Biochemist: What surface does this nanobody cover on its target, a DUF2294 domain-containing protein from Bacillales? Here are the sequences, each numbered sequentially.

Target: MKENNLVNQLIFKVGLTEQQISLIDNKIIIIAKHKRIPVLEIIESSSDNLAEIIDRLLIDKYKEMLLRNLEEKLHFKVQLILKDYDSMREISGTIIMLDKKIESYLAG

Starting binder: QVQLVESGGGLVQAGDSLRVSCAGSGFTFALSAMGWFRQAPGKEREFVASILVTGRTDYADSVRGRFTISRDNAESMMYLQMNSLKPEDTAVYYCAAGGFLAFGAVRPEDYLYWGQGTQVTVSS

In silico complex, binder last:
């Protein structure tokens, strides 16, 4: 199956500058810095409500694509993905809860 | 601070084997997709091989069957064993780390961190 490269880049890579990953039992915790999509800053100066709605939709899309990639590309069994983004600090937090410890899925 | 340091490059004859290594630090190595790219003079950087967090590998067609990528998560090392080397394999070889979210792992833009490169020269 061919991924949608444009949507994948927009969701996962555009503006990403740093990423830190931690493992706790069956959870993967990702703290990342990435720039907000510039058009949302323009929208926020005119309407805070619209920018917030779009932020939430992007989070929902991110979670959907992340789940698909984890299960289809890596064959992980995912129980839950939580995600939030602080637009002022440009920091996101993601928690991926698996069915078992991550080490059981990793090479070597 | 993330660092990737390649080593093991050199001058060899066509048909020889060579192993290049990449040492990673400053990130959780086991949770990063890793890759090798190469760049010959006057050409664009091209994909050579990748290895995902699960150990799955992929190779450029030009090296498939001759090159083997591997990783040692305990030592935070990635390797590229290059057998049956040809003059067209001459290039600077770059180690790259794509983080956990680099599911595609074949394009340069899939990777967040890059090493300085190690020169591999194959004479005829």
């Amino acid at each position: 199956m061919k991924e949608n490269n444009l949507v994948n880049q927009l969701i996962f890579k555009v503006g990403l500058t740093e990423q830190q990953i931690s493992l706790i039992d069956n959870k993967i915790i990702i703290i990342a810095k990435h720039k907000r999509i510039p058009v949302l800053e323009i929208i926020e100066s005119s309407s805070d409500n619209l920018a917030e709605i779009i932020d939430r939709l992007l989070i929902d899309k991110y979670k959907e694509m992340l789940l698909r990639n984890l299960e289809e590309k890596l064959h992980f069994k995912v129980q839950l993905i939580l995600k939030d983004y602080d637009s002022m600090r440009e920091i996101s937090g993601t928690i991926i809860m698996l069915d078992k410890k991550i080490e059981s899925y990793l090479a070597g | 601070q993330v660092q990737l340091v390649e080593s093991g490059g050199g001058l060899v004859q066509a048909g020889d084997s060579l192993r290049v290594s990449c040492a990673g630090s400053g990130f959780t190595f086991a949770l990063s997709a890793m890759g090798w790219f190469r760049q010959a003079p006057g050409k664009e950087r091209e994909f050579v091989a990748s290895i995902l967090v699960t150990g799955r590998t992929d190779y450029a067609d030009s090296v498939r069957g001759r090159f083997t990528i591997s990783r040692d998560n305990a030592e935070s090392m990635m390797y590229l064993q290059m057998n049956s080397l040809k003059p067209e394999d001459t290039a600077v070889y770059y180690c790259a780390a794509g983080g956990f979210l680099a599911f595609g792992a074949v394009r340069p833009e899939d990777y967040l961190y890059w090493g300085q490169g190690t020169q591999v020269t194959v004479s005829s």

Structural biologist: A largely hydrophobic patch, including strand residues I21, L23, I28 and I30, helical L70 and L74, and loop residues F76 and L106. All structures and binding effects here are computed, not measured.

Biochemist: Binder A30 in CDR1 grazes target L106, and G99 in CDR3 grazes target Q19. What would you expect from A30R/G99K?

Structural biologist: Expect much weaker binding, with no reliable pose. Both add bulk and charge, and this mutant cannot separate their effects.

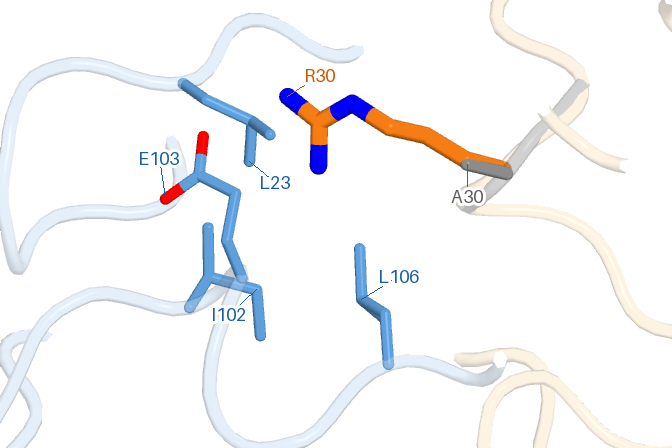
A30R overlaid on the earlier pose near target L23, E103 and L106, with the old side chain gray, the new one orange and target residues blue. Only one of the repeated predictions is pictured each time, with dashes for its possible hydrogen bonds; only those that persist from model to model count as bonds in the text.

Biochemist: CDR3's E109 barely reaches target Q9 and K13. Would E109Y help or hurt?

Structural biologist: Neither, in the prediction. The tyrosine rests against target K13, perhaps just replacing a weak charge attraction. We keep the starting design.

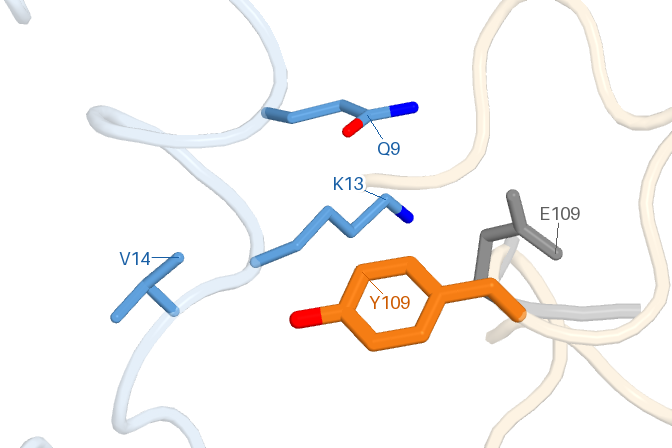
E109Y with target Q9, K13 and V14.

Biochemist: G55 in CDR2 brushes target A107. Does G55E reduce affinity?

Structural biologist: Yes, predicted affinity falls, and the pose becomes uncertain. The loop may need glycine's flexibility or small size here.

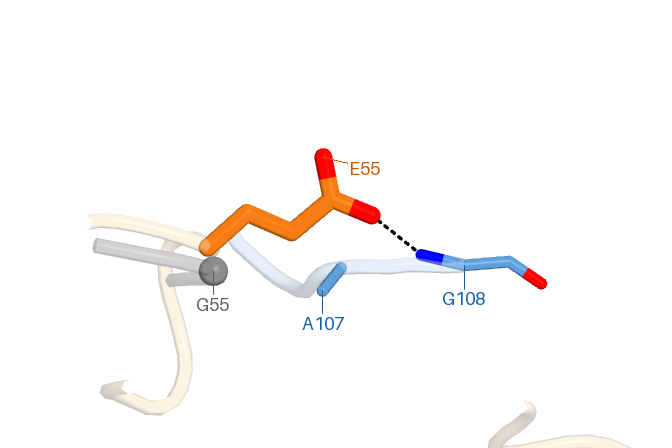
G55E with target A107 and G108.

Biochemist: CDR3's L101 lightly touches target F12, Q19, I30, Y62 and L66. What should L101R do?

Structural biologist: Expect far weaker binding, without a convincing pose. Those neighbors are mostly nonpolar, so burying a charge among them is probably costly.

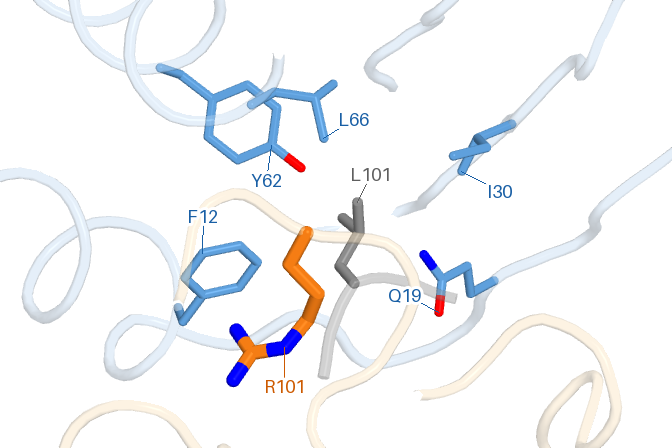
L101R with target F12, Q19, I30, Y62 and L66.

Biochemist: Back to binder A30, grazing target L106. Would A30K alone help or hurt?

Structural biologist: It is predicted to help, and becomes the best design so far. Lysine packs against target L106, presumably gaining from its longer hydrocarbon stem, although binder R56 loses its hydrogen bond to the target K73 backbone.

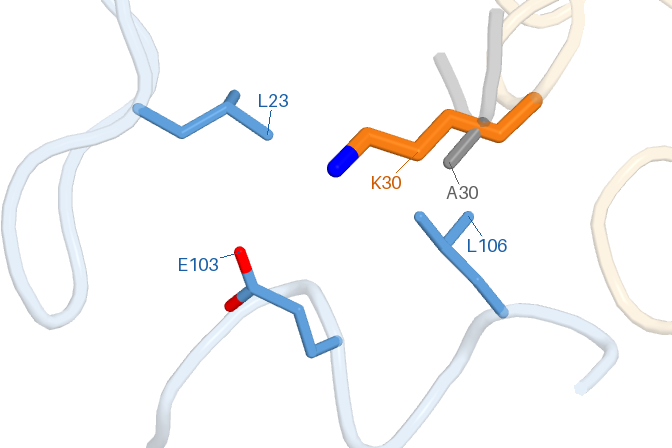
A30K with target L23, E103 and L106.

Biochemist: In that design, CDR2's T54 lies against target L74. In CDR3, F103 contacts target F12, N69 and K73, and L112 contacts target K13 and L16. Does T54S/F103P/L112G reduce affinity?

Structural biologist: Yes, computed affinity drops. The serine and proline only skim the target, the glycine has no steady contact, and the pose shifts. Binder R56 gains contacts, but the combined loss of packing probably outweighs them.

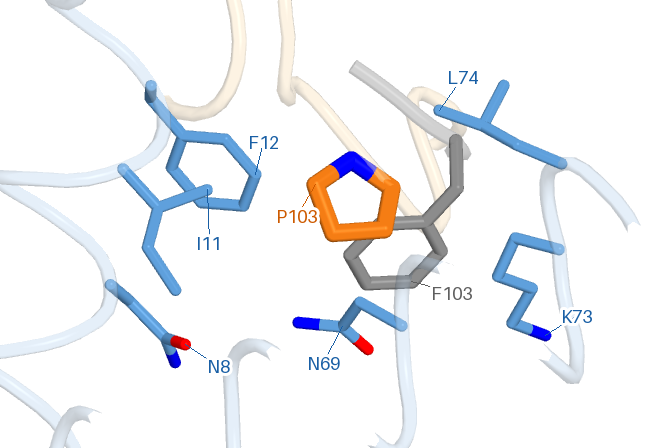
F103P with target F12, N69, K73 and L74.

Biochemist: In CDR1, F27 brushes target L16 and L31 sits against target I21 and L106, while CDR2's G55 grazes target A107. What would you expect from F27L/L31E/G55P?

Structural biologist: Expect a large loss of binding, with no trustworthy pose. Placing a charge on the hydrophobic patch or stiffening CDR2 could each be responsible.

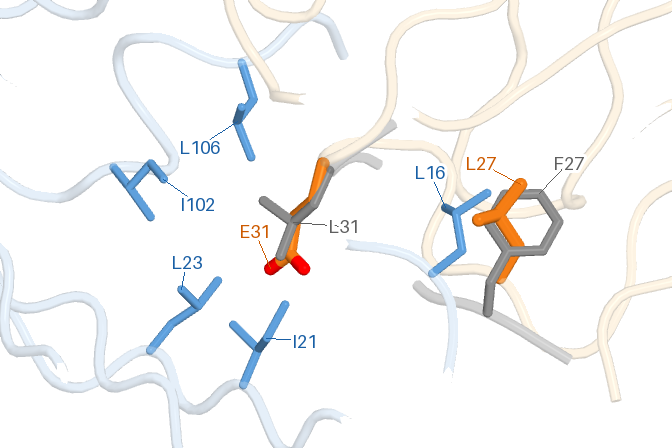
L31E and F27L overlaid on the earlier pose near target L16, I21, L23 and L106.

Biochemist: CDR2's L52 just touches target L74. In CDR3, F103 meets target F12, N69 and K73, and Y113 meets target L16 and T17. Would L52P/F103W/Y113T help or hurt?

Structural biologist: Neither, by the prediction. In a shifted pose, the proline packs on target L74, and the tryptophan lies along target N69, K73 and L74, hydrogen-bonding to N69. The threonine loses steady contact. Gains and losses may cancel, and we stay with A30K.

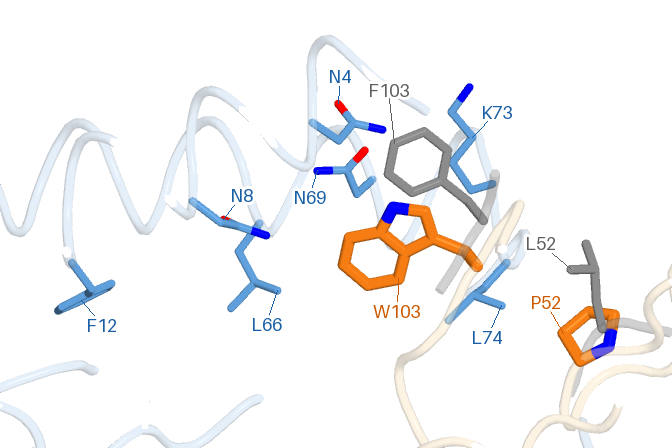
F103W and L52P with target F12, N69, K73 and L74.

Biochemist: With binder L52 and F103 making those same original contacts, does L52T/F103L reduce affinity?

Structural biologist: Yes, it is predicted to. The threonine barely reaches target L74, while the leucine packs against target N69, K73 and L74. A broad aromatic ring may cover that helix better, but the mutations are not tested separately.

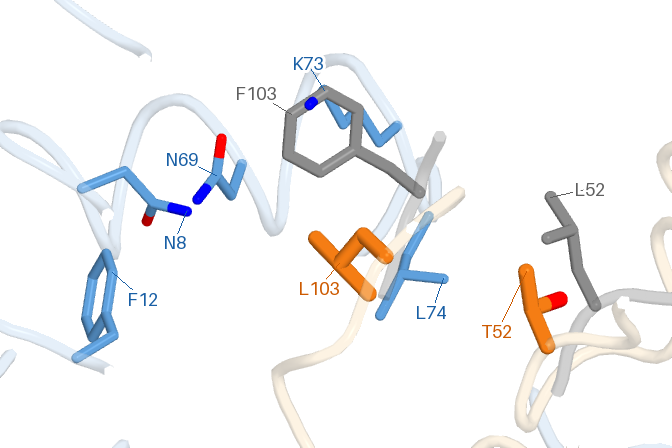
F103L and L52T with target F12, N69, K73 and L74.

Biochemist: CDR2's V53 contacts target L74 and L106 and makes a backbone hydrogen bond with target A107. What about V53M?

Structural biologist: Expect roughly unchanged binding. Methionine keeps those contacts and reaches target F76, while binder L112 leaves target L16. Valine seems sufficient, so it stays.

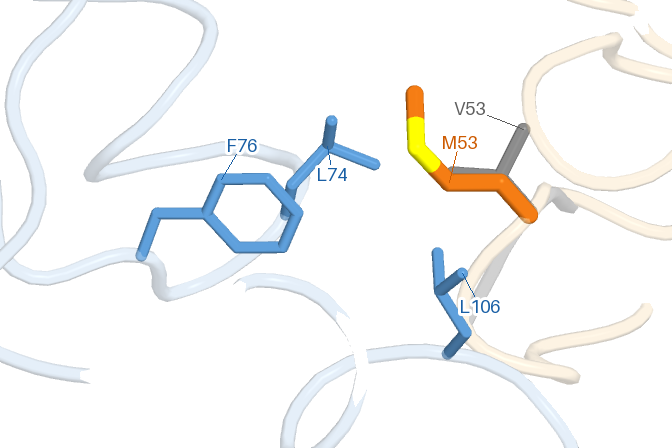
V53M with target L74, F76 and L106.

Biochemist: A97 in CDR3 has no steady target contact. Would A97I help or hurt?

Structural biologist: Neither, as modelled. Isoleucine makes no steady contact either, and packing elsewhere rearranges without net benefit. Alanine stays.

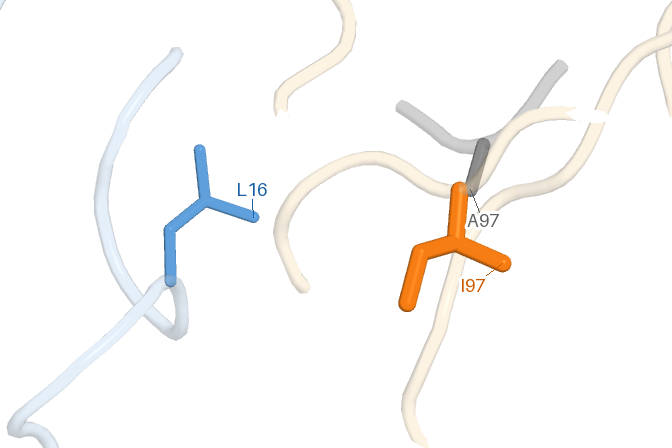
A97I with target L16.

Biochemist: Binder L31 still rests on target I21 and L106. Does L31T reduce affinity?

Structural biologist: No, it raises predicted affinity, so L31T joins A30K in the best design so far. Threonine packs against target L23 and L106, and the pose shifts. Binder T54 reaches target F76, and binder F100 trades target I21 and I30 for L23 and I102. The smaller side chain may let the loops seat better.

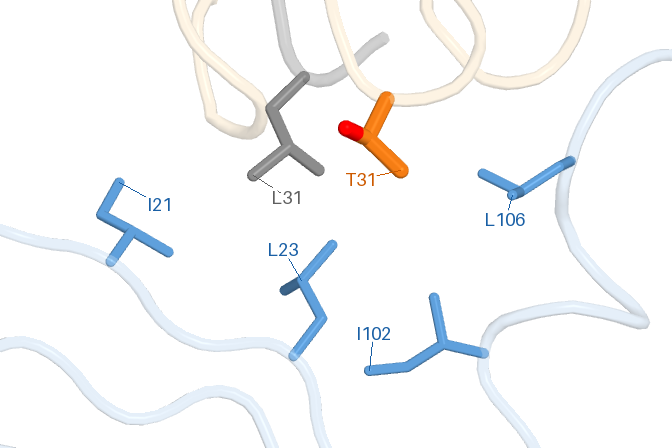
L31T with target I21, L23, I102 and L106.

Biochemist: Binder K30 now forms a salt bridge with target E103 and leans on target L106. What would you expect from K30R?

Structural biologist: Expect about the same binding. Arginine keeps the salt bridge, so either positive residue seems to serve, and lysine stays. That also points suspicion at G99K in the first mutant, though the background differs.

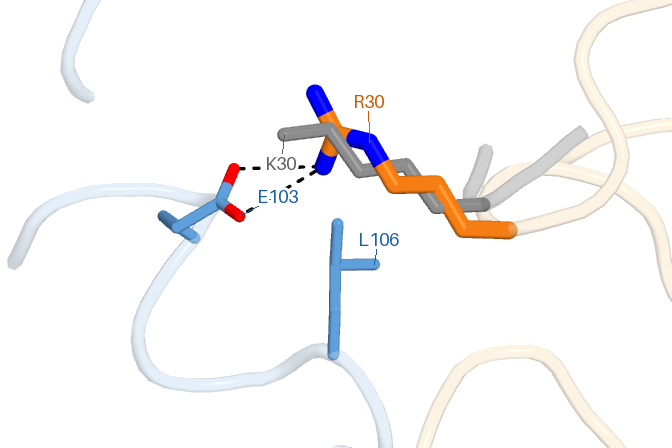
K30R with target E103 and L106.

Biochemist: CDR2's R56 packs against target H75 and hydrogen-bonds to it, while CDR3's P108 and Y111 make no steady contact. Would R56V/P108L/Y111V help or hurt?

Structural biologist: Help, the prediction says, and all three enter the best design so far. V56 only skims target K73 and H75, and the CDR3 replacements still lack steady contacts. However, binder T54 gains a hydrogen bond to the target L74 backbone and packs on target Y105, while framework R71 meets target A107. CDR2 may settle more snugly, but no single mutation can take the credit.

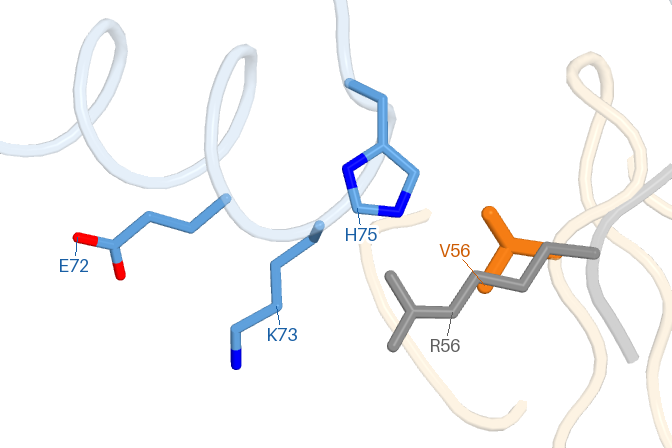
R56V with target E72, K73 and H75.

Biochemist: Binder L52 now packs on target L74, and CDR3's D110 forms a salt bridge with target K13. Does L52R/D110T reduce affinity?

Structural biologist: Yes, sharply in the prediction, and no dependable pose emerges. It removes the acid paired with target K13 and puts a positive charge by target L74 and K73. Either could matter.

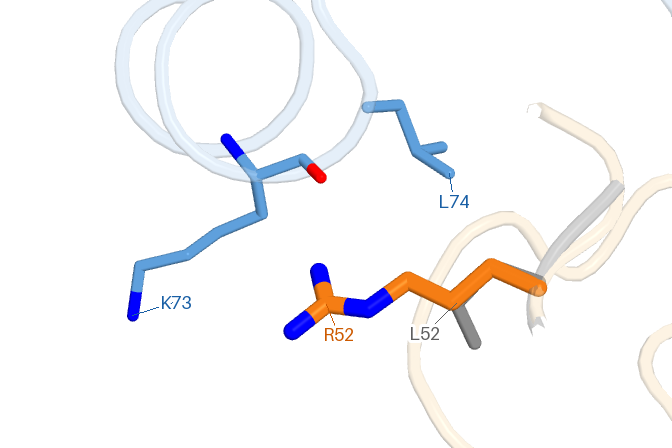
L52R overlaid on the earlier pose near target K73 and L74.

Biochemist: Binder K30 pairs with target E103 and contacts target L106, and binder D110 pairs with target K13. What should K30D/D110Q do?

Structural biologist: Expect much weaker binding. Both salt bridges vanish, leaving the aspartate grazing target L106 and the glutamine grazing target F12. The aspartate may also repel target E103, though each mutation's share is unknown.

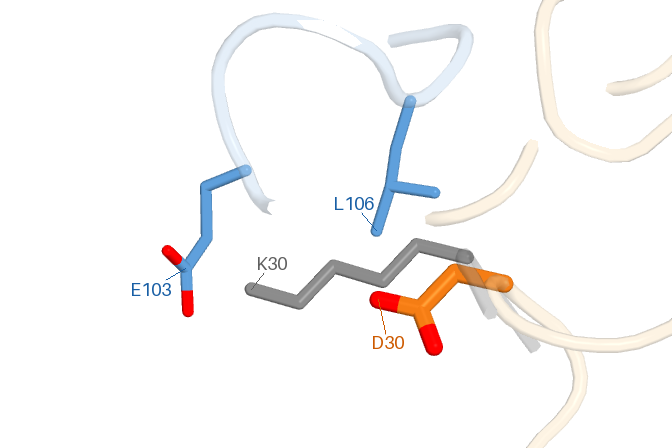
K30D with target E103 and L106.

Biochemist: CDR3's V106 and R107 have no steady target contacts. Would V106L/R107D help or hurt?

Structural biologist: It is predicted to help, and both are kept. Binder D107 joins D110 in pairing with target K13, while the new leucine has no steady contact and binder F103 leaves target L66. The charge reversal is the likelier cause, since R107 sits near that like-charged lysine in the starting design, but it is not isolated.

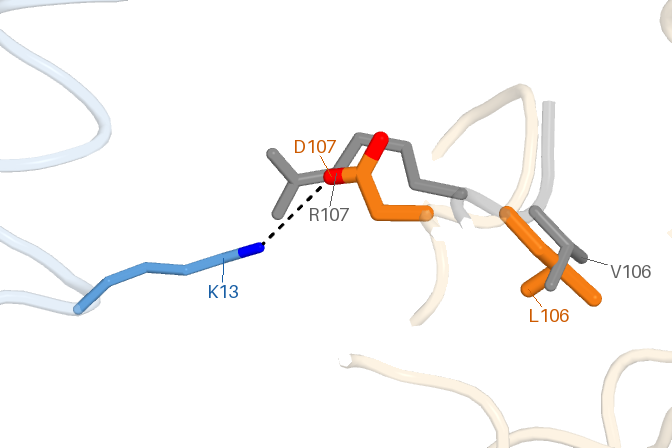
R107D and V106L with target K13.

Biochemist: Which design is best overall?

Structural biologist: The one carrying A30K/L31T/R56V/V106L/R107D/P108L/Y111V. Its modelled interface is confident, and its predicted binding is far better than the starting design's.

Final binder: QVQLVESGGGLVQAGDSLRVSCAGSGFTFKTSAMGWFRQAPGKEREFVASILVTGVTDYADSVRGRFTISRDNAESMMYLQMNSLKPEDTAVYYCAAGGFLAFGALDLEDVLYWGQGTQVTVSS

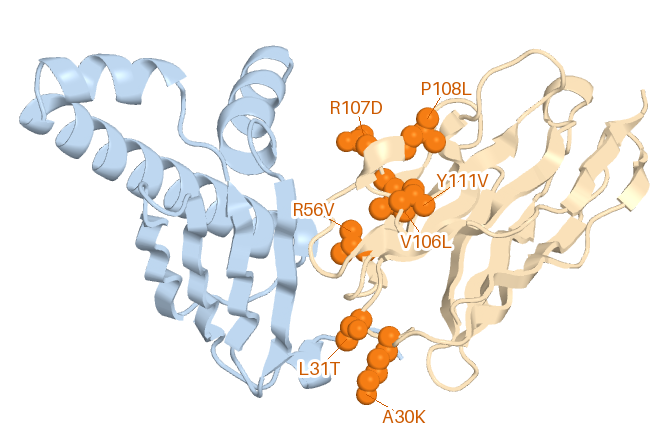
The whole final complex, with the target pale blue, the binder pale orange and side chains that differ from the start as orange spheres.

Biochemist: So what does this target want from a binder?

Structural biologist: The predictions favor a hydrophobic center flanked by complementary charges. Binder F100 covers target L23, I28, F76 and I102, and binder L101 covers target I21, I28 and I30. An aromatic at binder 103 suits the helix bearing target N69, L70, K73 and L74.

In CDR2, uncharged L52, V53 and T54 fit around target L74, F76 and L106, with the backbone of binder V53 and framework N73 hydrogen-bonding to target A107. Glycine is favored at binder 55, and compact threonine over leucine at 31. For charges, the predictions favor lysine or arginine at binder 30, facing target E103, and acids at binder 107 and 110, facing target K13.

They argue against arginine at binder 101 and glutamate at 55. Less certainly, since these come with other mutations, they disfavor charges at binder 31, 52 and 99, shrinking binder F103, and giving up the salt bridges.